User: How does this 83-residue minibinder sit on its target, a pyridoxamine 5'-phosphate oxidase N-terminal domain-containing protein from Actinomycetota?

Target: MWELVAGSHTGILSTVRRDGAPVAVPMWFVVADRTVFVRTLAASAKAASVRRDPRVCFTVEHGRAWAELRAAVIHGRAAIVGDAERCAGIDALFDAKYAAFRTPQTVPDATRRHYDRARVHIAIHPAGRPLTWDNAKIRAR

Starting design: GDEEIDEELEPLNEWQPGQLKKLISVYERVAARLKEDPSDPYARRQLRRVHDHFIEIYMQPVNPGDVKQVVKYFGKIDKILAQ

In silico complex, binder last:
Amino acid sequence: MWELVAGSHTGILSTVRRDGAPVAVPMWFVVADRTVFVRTLAASAKAASVRRDPRVCFTVEHGRAWAELRAAVIHGRAAIVGDAERCAGIDALFDAKYAAFRTPQTVPDATRRHYDRARVHIAIHPAGRPLTWDNAKIRAR
Amino acid sequence: GDEEIDEELEPLNEWQPGQLKKLISVYERVAARLKEDPSDPYARRQLRRVHDHFIEIYMQPVNPGDVKQVVKYFGKIDKILAQ
């Protein structure tokens, strides 16, 4: 299961708005120690929602057809990562996973400093056993 | 008006992949306003919000072409905000 999650390019993060409605968005993410990490801006709606209500759902899926479907659904609790050294470690994981997908480095220093100052790291801790599907393991009868 | 810009930026706070054209349109109106009055406190605040949305697209690119588009605006925004 965690190999499927870690090997996925993007995942869907679902959060709860102030009015109680769900919002689901595709996000880049990394996995370490059975924990999912995402990054967003501190002022974003995602960060505000997580601070207000830590209940989240994180989903990955693979497959073009029913027989190929593999998926994991992680119900979890989100927390902002406060430790700078831990945040730097999470950044290194993002660099390792996504380096091939980044555009050329043309971001001005002032913008880079603002991004570094303004972003938060969110840890998604599983709350219970993840739900999984792997239709390739289903034996035909 | 000012209320129109607030309304256009409000949905972008939740995630709207593919809304880059709308965001650029807001940028252009806010930048034109700041060309006429560089100290306009409302327009400067809206430019910071636009900047944050461009950064969010940069952080989590759904479309590589969107990344290439948004990086063109970082230098422009930095110059305006440095005034």

Advisor: The binder's third helix lays D52, I55 and M59 against target L41, while its E56 forms a salt bridge with target K46. From the fourth helix, binder F74 and D78 meet the target around T111. In a binder loop, E14 pairs with target R17 and W15 rests on target P26. All structures and binding changes here are computed, not measured.

User: Evaluate the effect of Y58W on the binder's affinity.

Advisor: Predicted affinity increases greatly, making this the best design so far. On the third helix, tyrosine touches only target V107. Tryptophan also reaches target R102 and Y115, with a backbone hydrogen bond to R102, so its larger ring probably fills this site better. Binder H51 and I55 also gain contact with target T111.

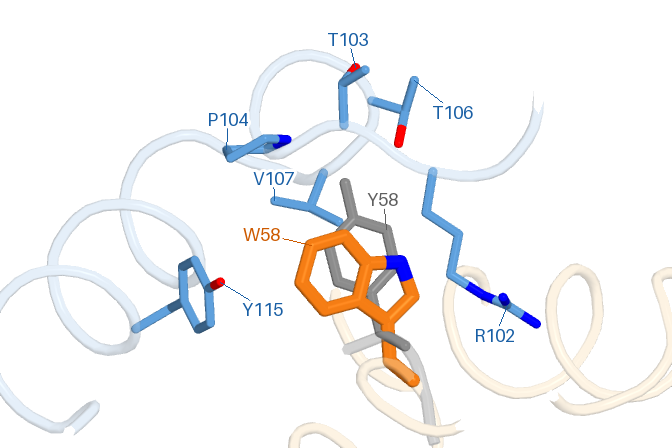
Y58W, with the old side chain gray, the new one orange, and target residues including R102, V107 and Y115 blue. In every panel, a dashed line is a polar contact in that particular model; some don't hold up in repeat predictions, and the text doesn't count them.

User: Would E56Y bind better or worse than the best design so far?

Advisor: Far worse, by prediction. Glutamate hydrogen-bonds to target T40 and the L41 backbone, and pairs with target K46. With tyrosine, the binder cannot be placed reliably. A bulky, neutral ring probably cannot reproduce that polar network.

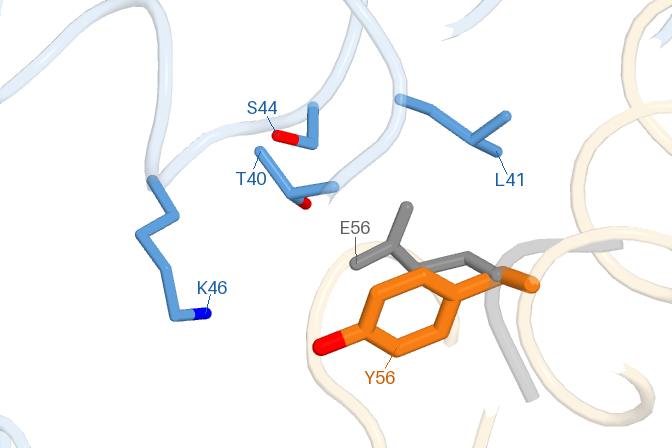
E56Y beside target T40, L41 and K46.

User: True or false: L12I with E14L weakens binding.

Advisor: False; predicted binding barely shifts, and neither is kept. Binder L12 only grazes target A45, and in this design binder E14 just brushes target V23 and V25. Neither replacement holds a steady contact. The binder shifts and gains contacts elsewhere, which may offset these small losses.

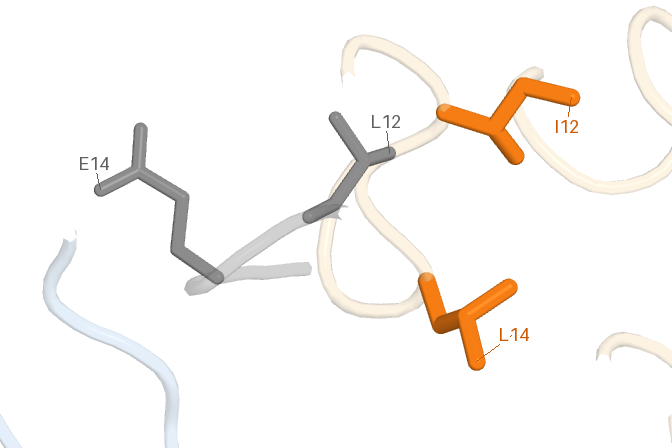
L12I and E14L, with the old binder laid onto the new pose.

User: Is binding better after D78Y, or not?

Advisor: It is predicted to be worse. On the fourth helix, aspartate hydrogen-bonds to the side chain and backbone of target T111. Tyrosine instead leans against target A110, apparently a poor exchange for those bonds.

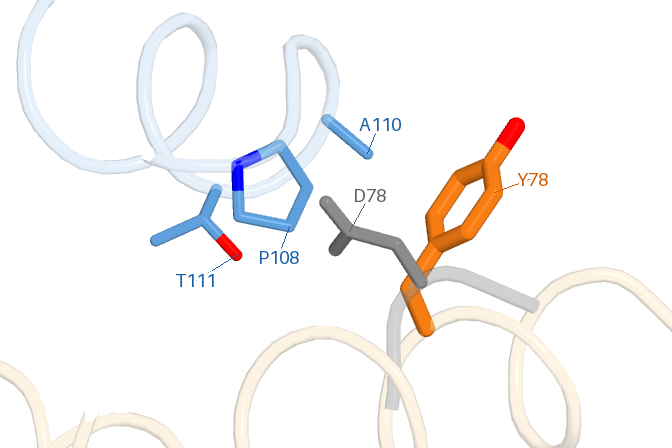
D78Y near target P108, A110 and T111.

User: Say E14Y and M59Y go into the binder. Gain, loss, or no real change?

Advisor: A large predicted loss, with no dependable binding arrangement. Binder E14 makes only glancing contacts, but M59 nestles among target R39, T40, L41 and Y115. A rigid ring may fit badly there, though this trial cannot separate the mutations.

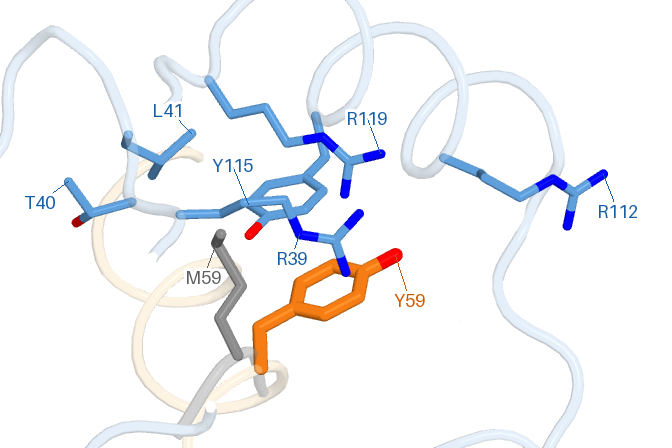
M59Y among target R39, T40, L41 and Y115.

User: Does the binder attach better after P11E and I57L?

Advisor: Yes, it is predicted to attach better, and both join Y58W in the best design so far. Position 11, on the first helix, loses its contact with target A45, and neither residue at binder position 57 steadily touches the target. Elsewhere, binder E14 regains its salt bridge with target R17, binder M59 gains a backbone hydrogen bond to target R102, and binder Q60 settles against target W28. The benefit seems indirect, and neither mutation can be credited alone.

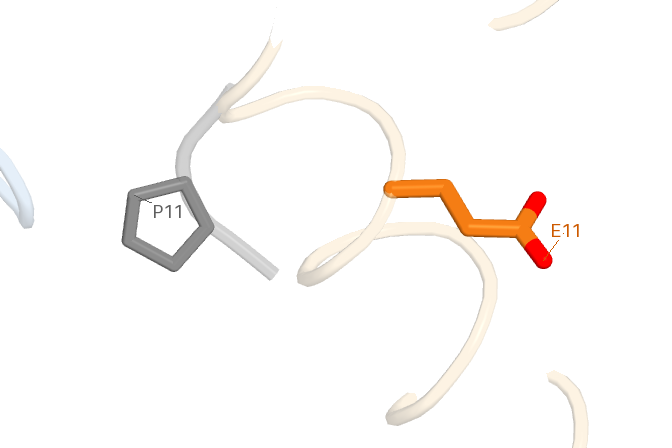
P11E, with the old binder laid onto the new pose.

User: Evaluate the effect of M59R on affinity.

Advisor: Predicted affinity drops sharply, and the binder's placement becomes uncertain. Methionine lies against target L41 and Y115, close to target R39 and R102. Arginine probably suffers from bringing positive charge into a partly nonpolar site already bordered by it.

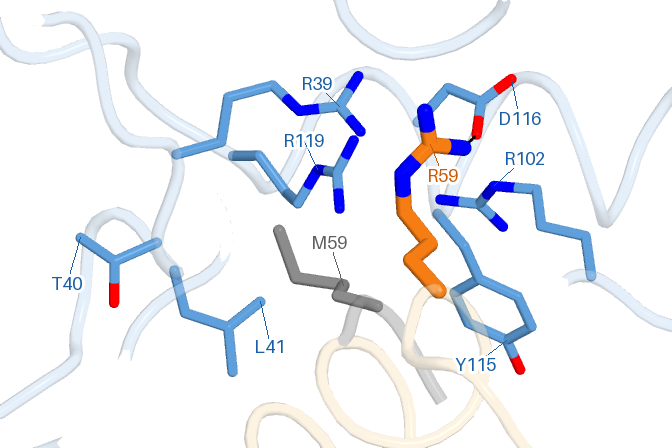
M59R near target R39, L41, R102 and Y115.

User: Would E56K with F74A bind better or worse?

Advisor: Far worse in the prediction, which yields no reliable complex. Lysine reverses the charge facing target K46, while alanine removes the ring covering target V107, P108 and T111. Either could be responsible.

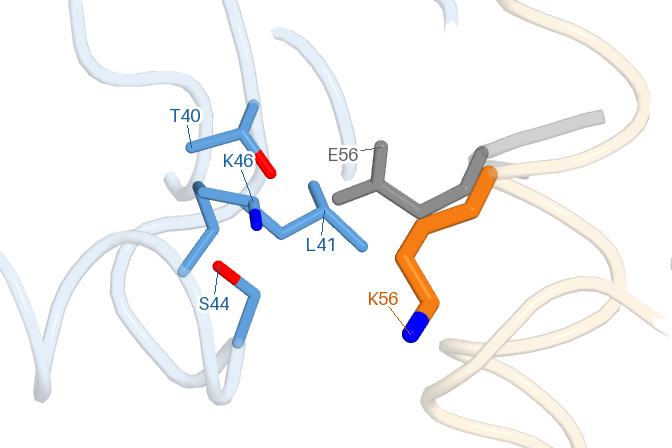
E56K beside target T40, L41 and K46.

User: True or false: E56D with D78R weakens binding.

Advisor: True, predicted binding is much weaker, with no trustworthy placement. Aspartate keeps the charge but may be too short to link target T40, L41 and K46. Arginine replaces a small hydrogen-bond acceptor at target T111 with a long donor. Their separate effects are unknown.

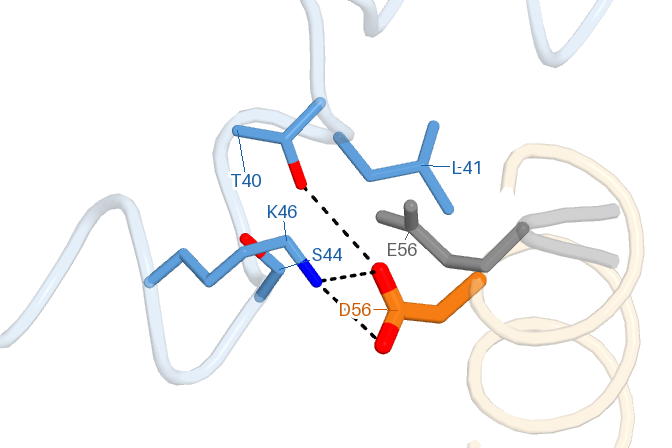
E56D beside target T40, L41 and K46.

User: Is binding better after H51W and I55N, or not?

Advisor: It is predicted to be far worse, and no clear arrangement emerges. Binder H51 hydrogen-bonds to target T111, while binder I55, a helical turn away, lies between target L41 and T111. Extra bulk at the first position or polarity at the second could spoil that fit.

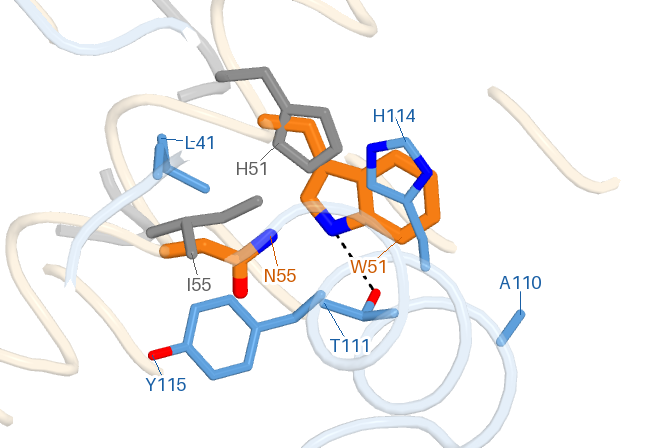
H51W and I55N near target L41, T111, H114 and Y115.

User: Say W58L and Q60N go in. Gain, loss, or no real change?

Advisor: A large computed loss. Leucine keeps contact with target V107 but gives up R102 and Y115. In the loop after the third helix, asparagine bonds to target Y115, whereas glutamine meets target M27 and W28. The binder also shifts, losing its salt bridge to target R17. Removing the large ring is a plausible cause, but this pair alone cannot show that.

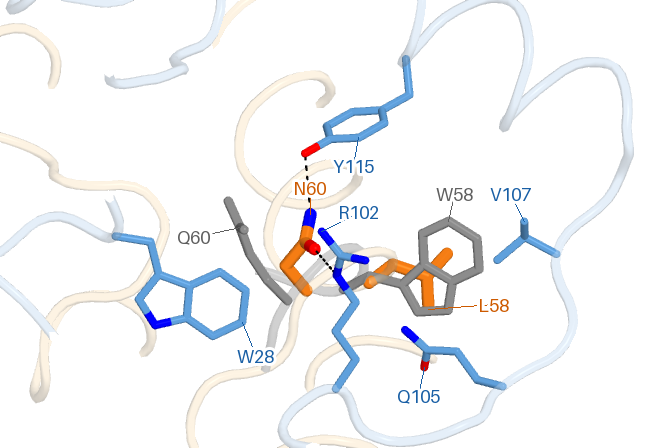
W58L and Q60N near target W28, R102, V107 and Y115, with the old binder laid onto the new pose.

User: Does the binder attach better after W15Y?

Advisor: No, it is expected to attach less well. Tryptophan rests on target P26, whereas tyrosine only skims target V25. Aromatic faces pair well with proline, and the broader ring probably covers it better.

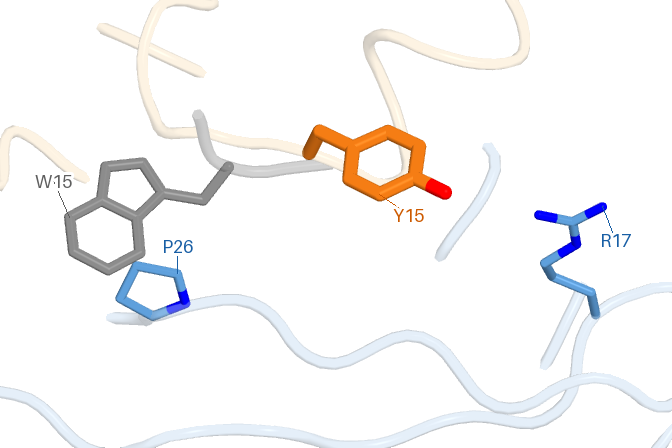
W15Y beside target R17 and P26.

User: Evaluate the effect of W58L with F74L on affinity.

Advisor: Predicted affinity decreases greatly, leaving the binder's position unresolved. Both original rings touch target V107, with tryptophan extending to target Y115 and phenylalanine to target P108 and T111. Leucines are nonpolar too, so size and shape probably matter at one or both positions.

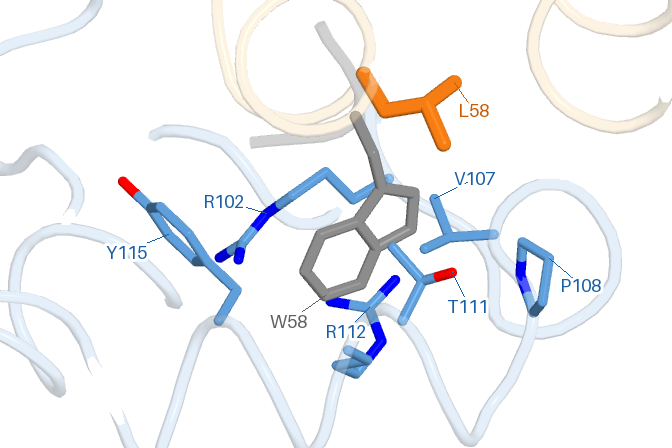
W58L near target R102, V107 and Y115.

User: Would E14I with Q60V bind better or worse?

Advisor: Far worse, as modelled. Isoleucine loses the salt bridge to target R17. Valine only grazes target W28, and its side chain cannot replace glutamine's hydrogen bond to that residue's backbone. Binder E56 also loses its hold on target T40. Any of these losses could contribute.

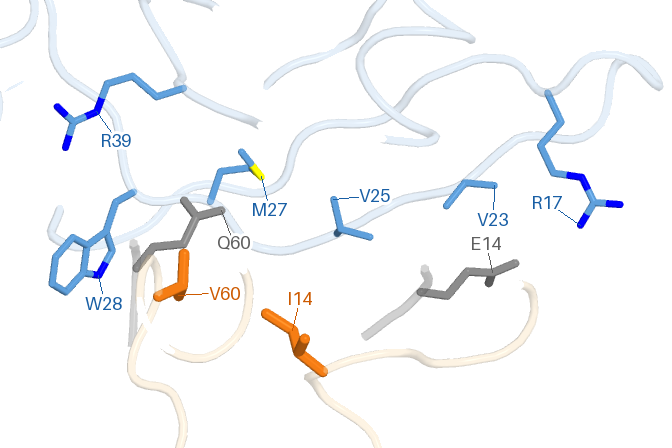
E14I and Q60V near target R17, V23, M27 and W28.

User: True or false: M59F weakens binding.

Advisor: True, it is predicted to be much weaker. Phenylalanine retains contact with target Y115 but loses R39, T40, L41 and the backbone bond to R102. Together with the tyrosine and arginine variants, this suggests a site suited to a slim, flexible, uncharged chain.

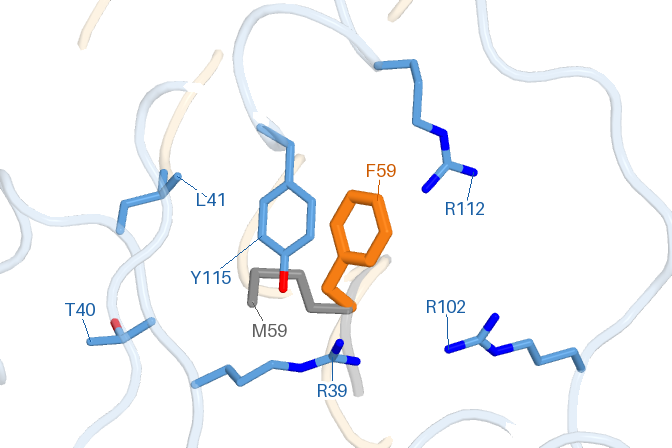
M59F among target R39, T40, L41 and Y115.

User: Is binding better after Q60N alone, or not?

Advisor: Better, by prediction, so it joins the best design so far. Asparagine keeps the contact with target M27 and the bond to the target's W28 backbone, and adds one to its R39 backbone. Binder V62 also reaches target P26, though binder M59 loses its bond to target R102. The shorter amide may seat this loop more closely. This points to W58L, alone or in combination, as the problem in their earlier pairing.

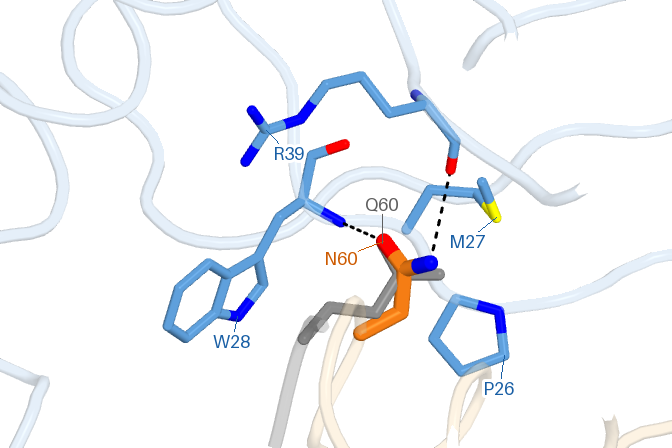
Q60N beside target P26, M27, W28 and R39.

User: Say I55N goes in by itself. Gain, loss, or no real change?

Advisor: A large predicted loss. Asparagine still touches target L41 but meets Y115 in place of T111, and binder H51 loses its hold on target T111 too. Isoleucine's branched, nonpolar chain probably supports this whole patch.

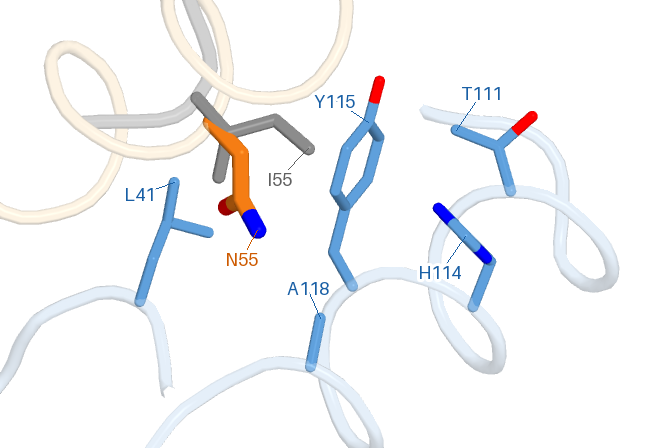
I55N near target L41, T111 and Y115.

User: Does the binder attach better with I55N and F74S together?

Advisor: No, it is predicted to attach far less well than the best design so far. Both new side chains hydrogen-bond to target Y115, asparagine to its backbone. However, serine gives up target V107 and P108, and the salt bridge to target R17 disappears. The new bonds apparently cannot replace the nonpolar contact. Since I55N is damaging alone, serine's share is unclear.

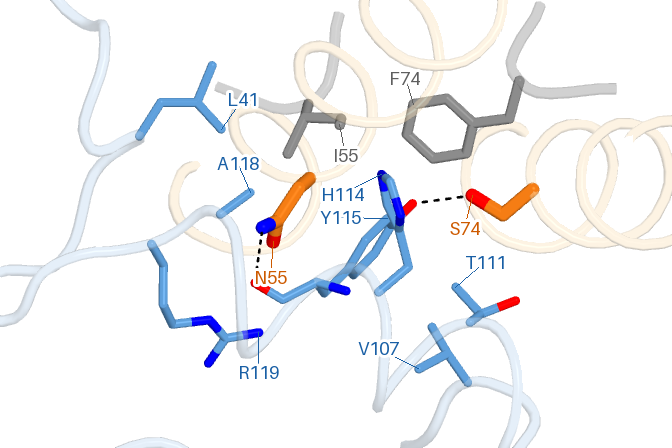
I55N and F74S near target L41, V107, T111 and Y115.

User: Which design is best overall, and what does this target want from a binder?

Advisor: The best carries P11E, I57L, Y58W and Q60N, and is predicted to bind far better than the start, with a confidently modelled interface.

Final design: GDEEIDEELEELNEWQPGQLKKLISVYERVAARLKEDPSDPYARRQLRRVHDHFIELWMNPVNPGDVKQVVKYFGKIDKILAQ

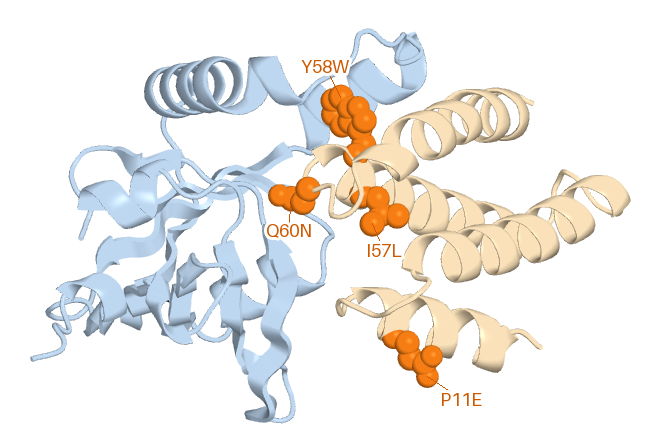
The whole final complex, with the target pale blue, the binder pale orange, and side chains that differ from the start as orange spheres.

The predictions favor a third helix with branched, nonpolar I55 against target L41 and T111, flexible M59 between target L41 and Y115, and a broad tryptophan at 58 against target R102, V107 and Y115. They also favor tryptophan at binder position 15, over target P26. Binder F74 appears worth keeping, though it changes only alongside other mutations.

Around these, the favored polar groups are binder E56 facing target T40 and K46, binder N60 bonding to the target backbone, and binder D78 holding target T111. Binder E11 and L57 help as a pair without steady target contact.

The predictions argue against rings or positive charge at binder position 59, a polar residue at 55, shrinking the aromatic side chains, and replacing the acids at 56 and 78.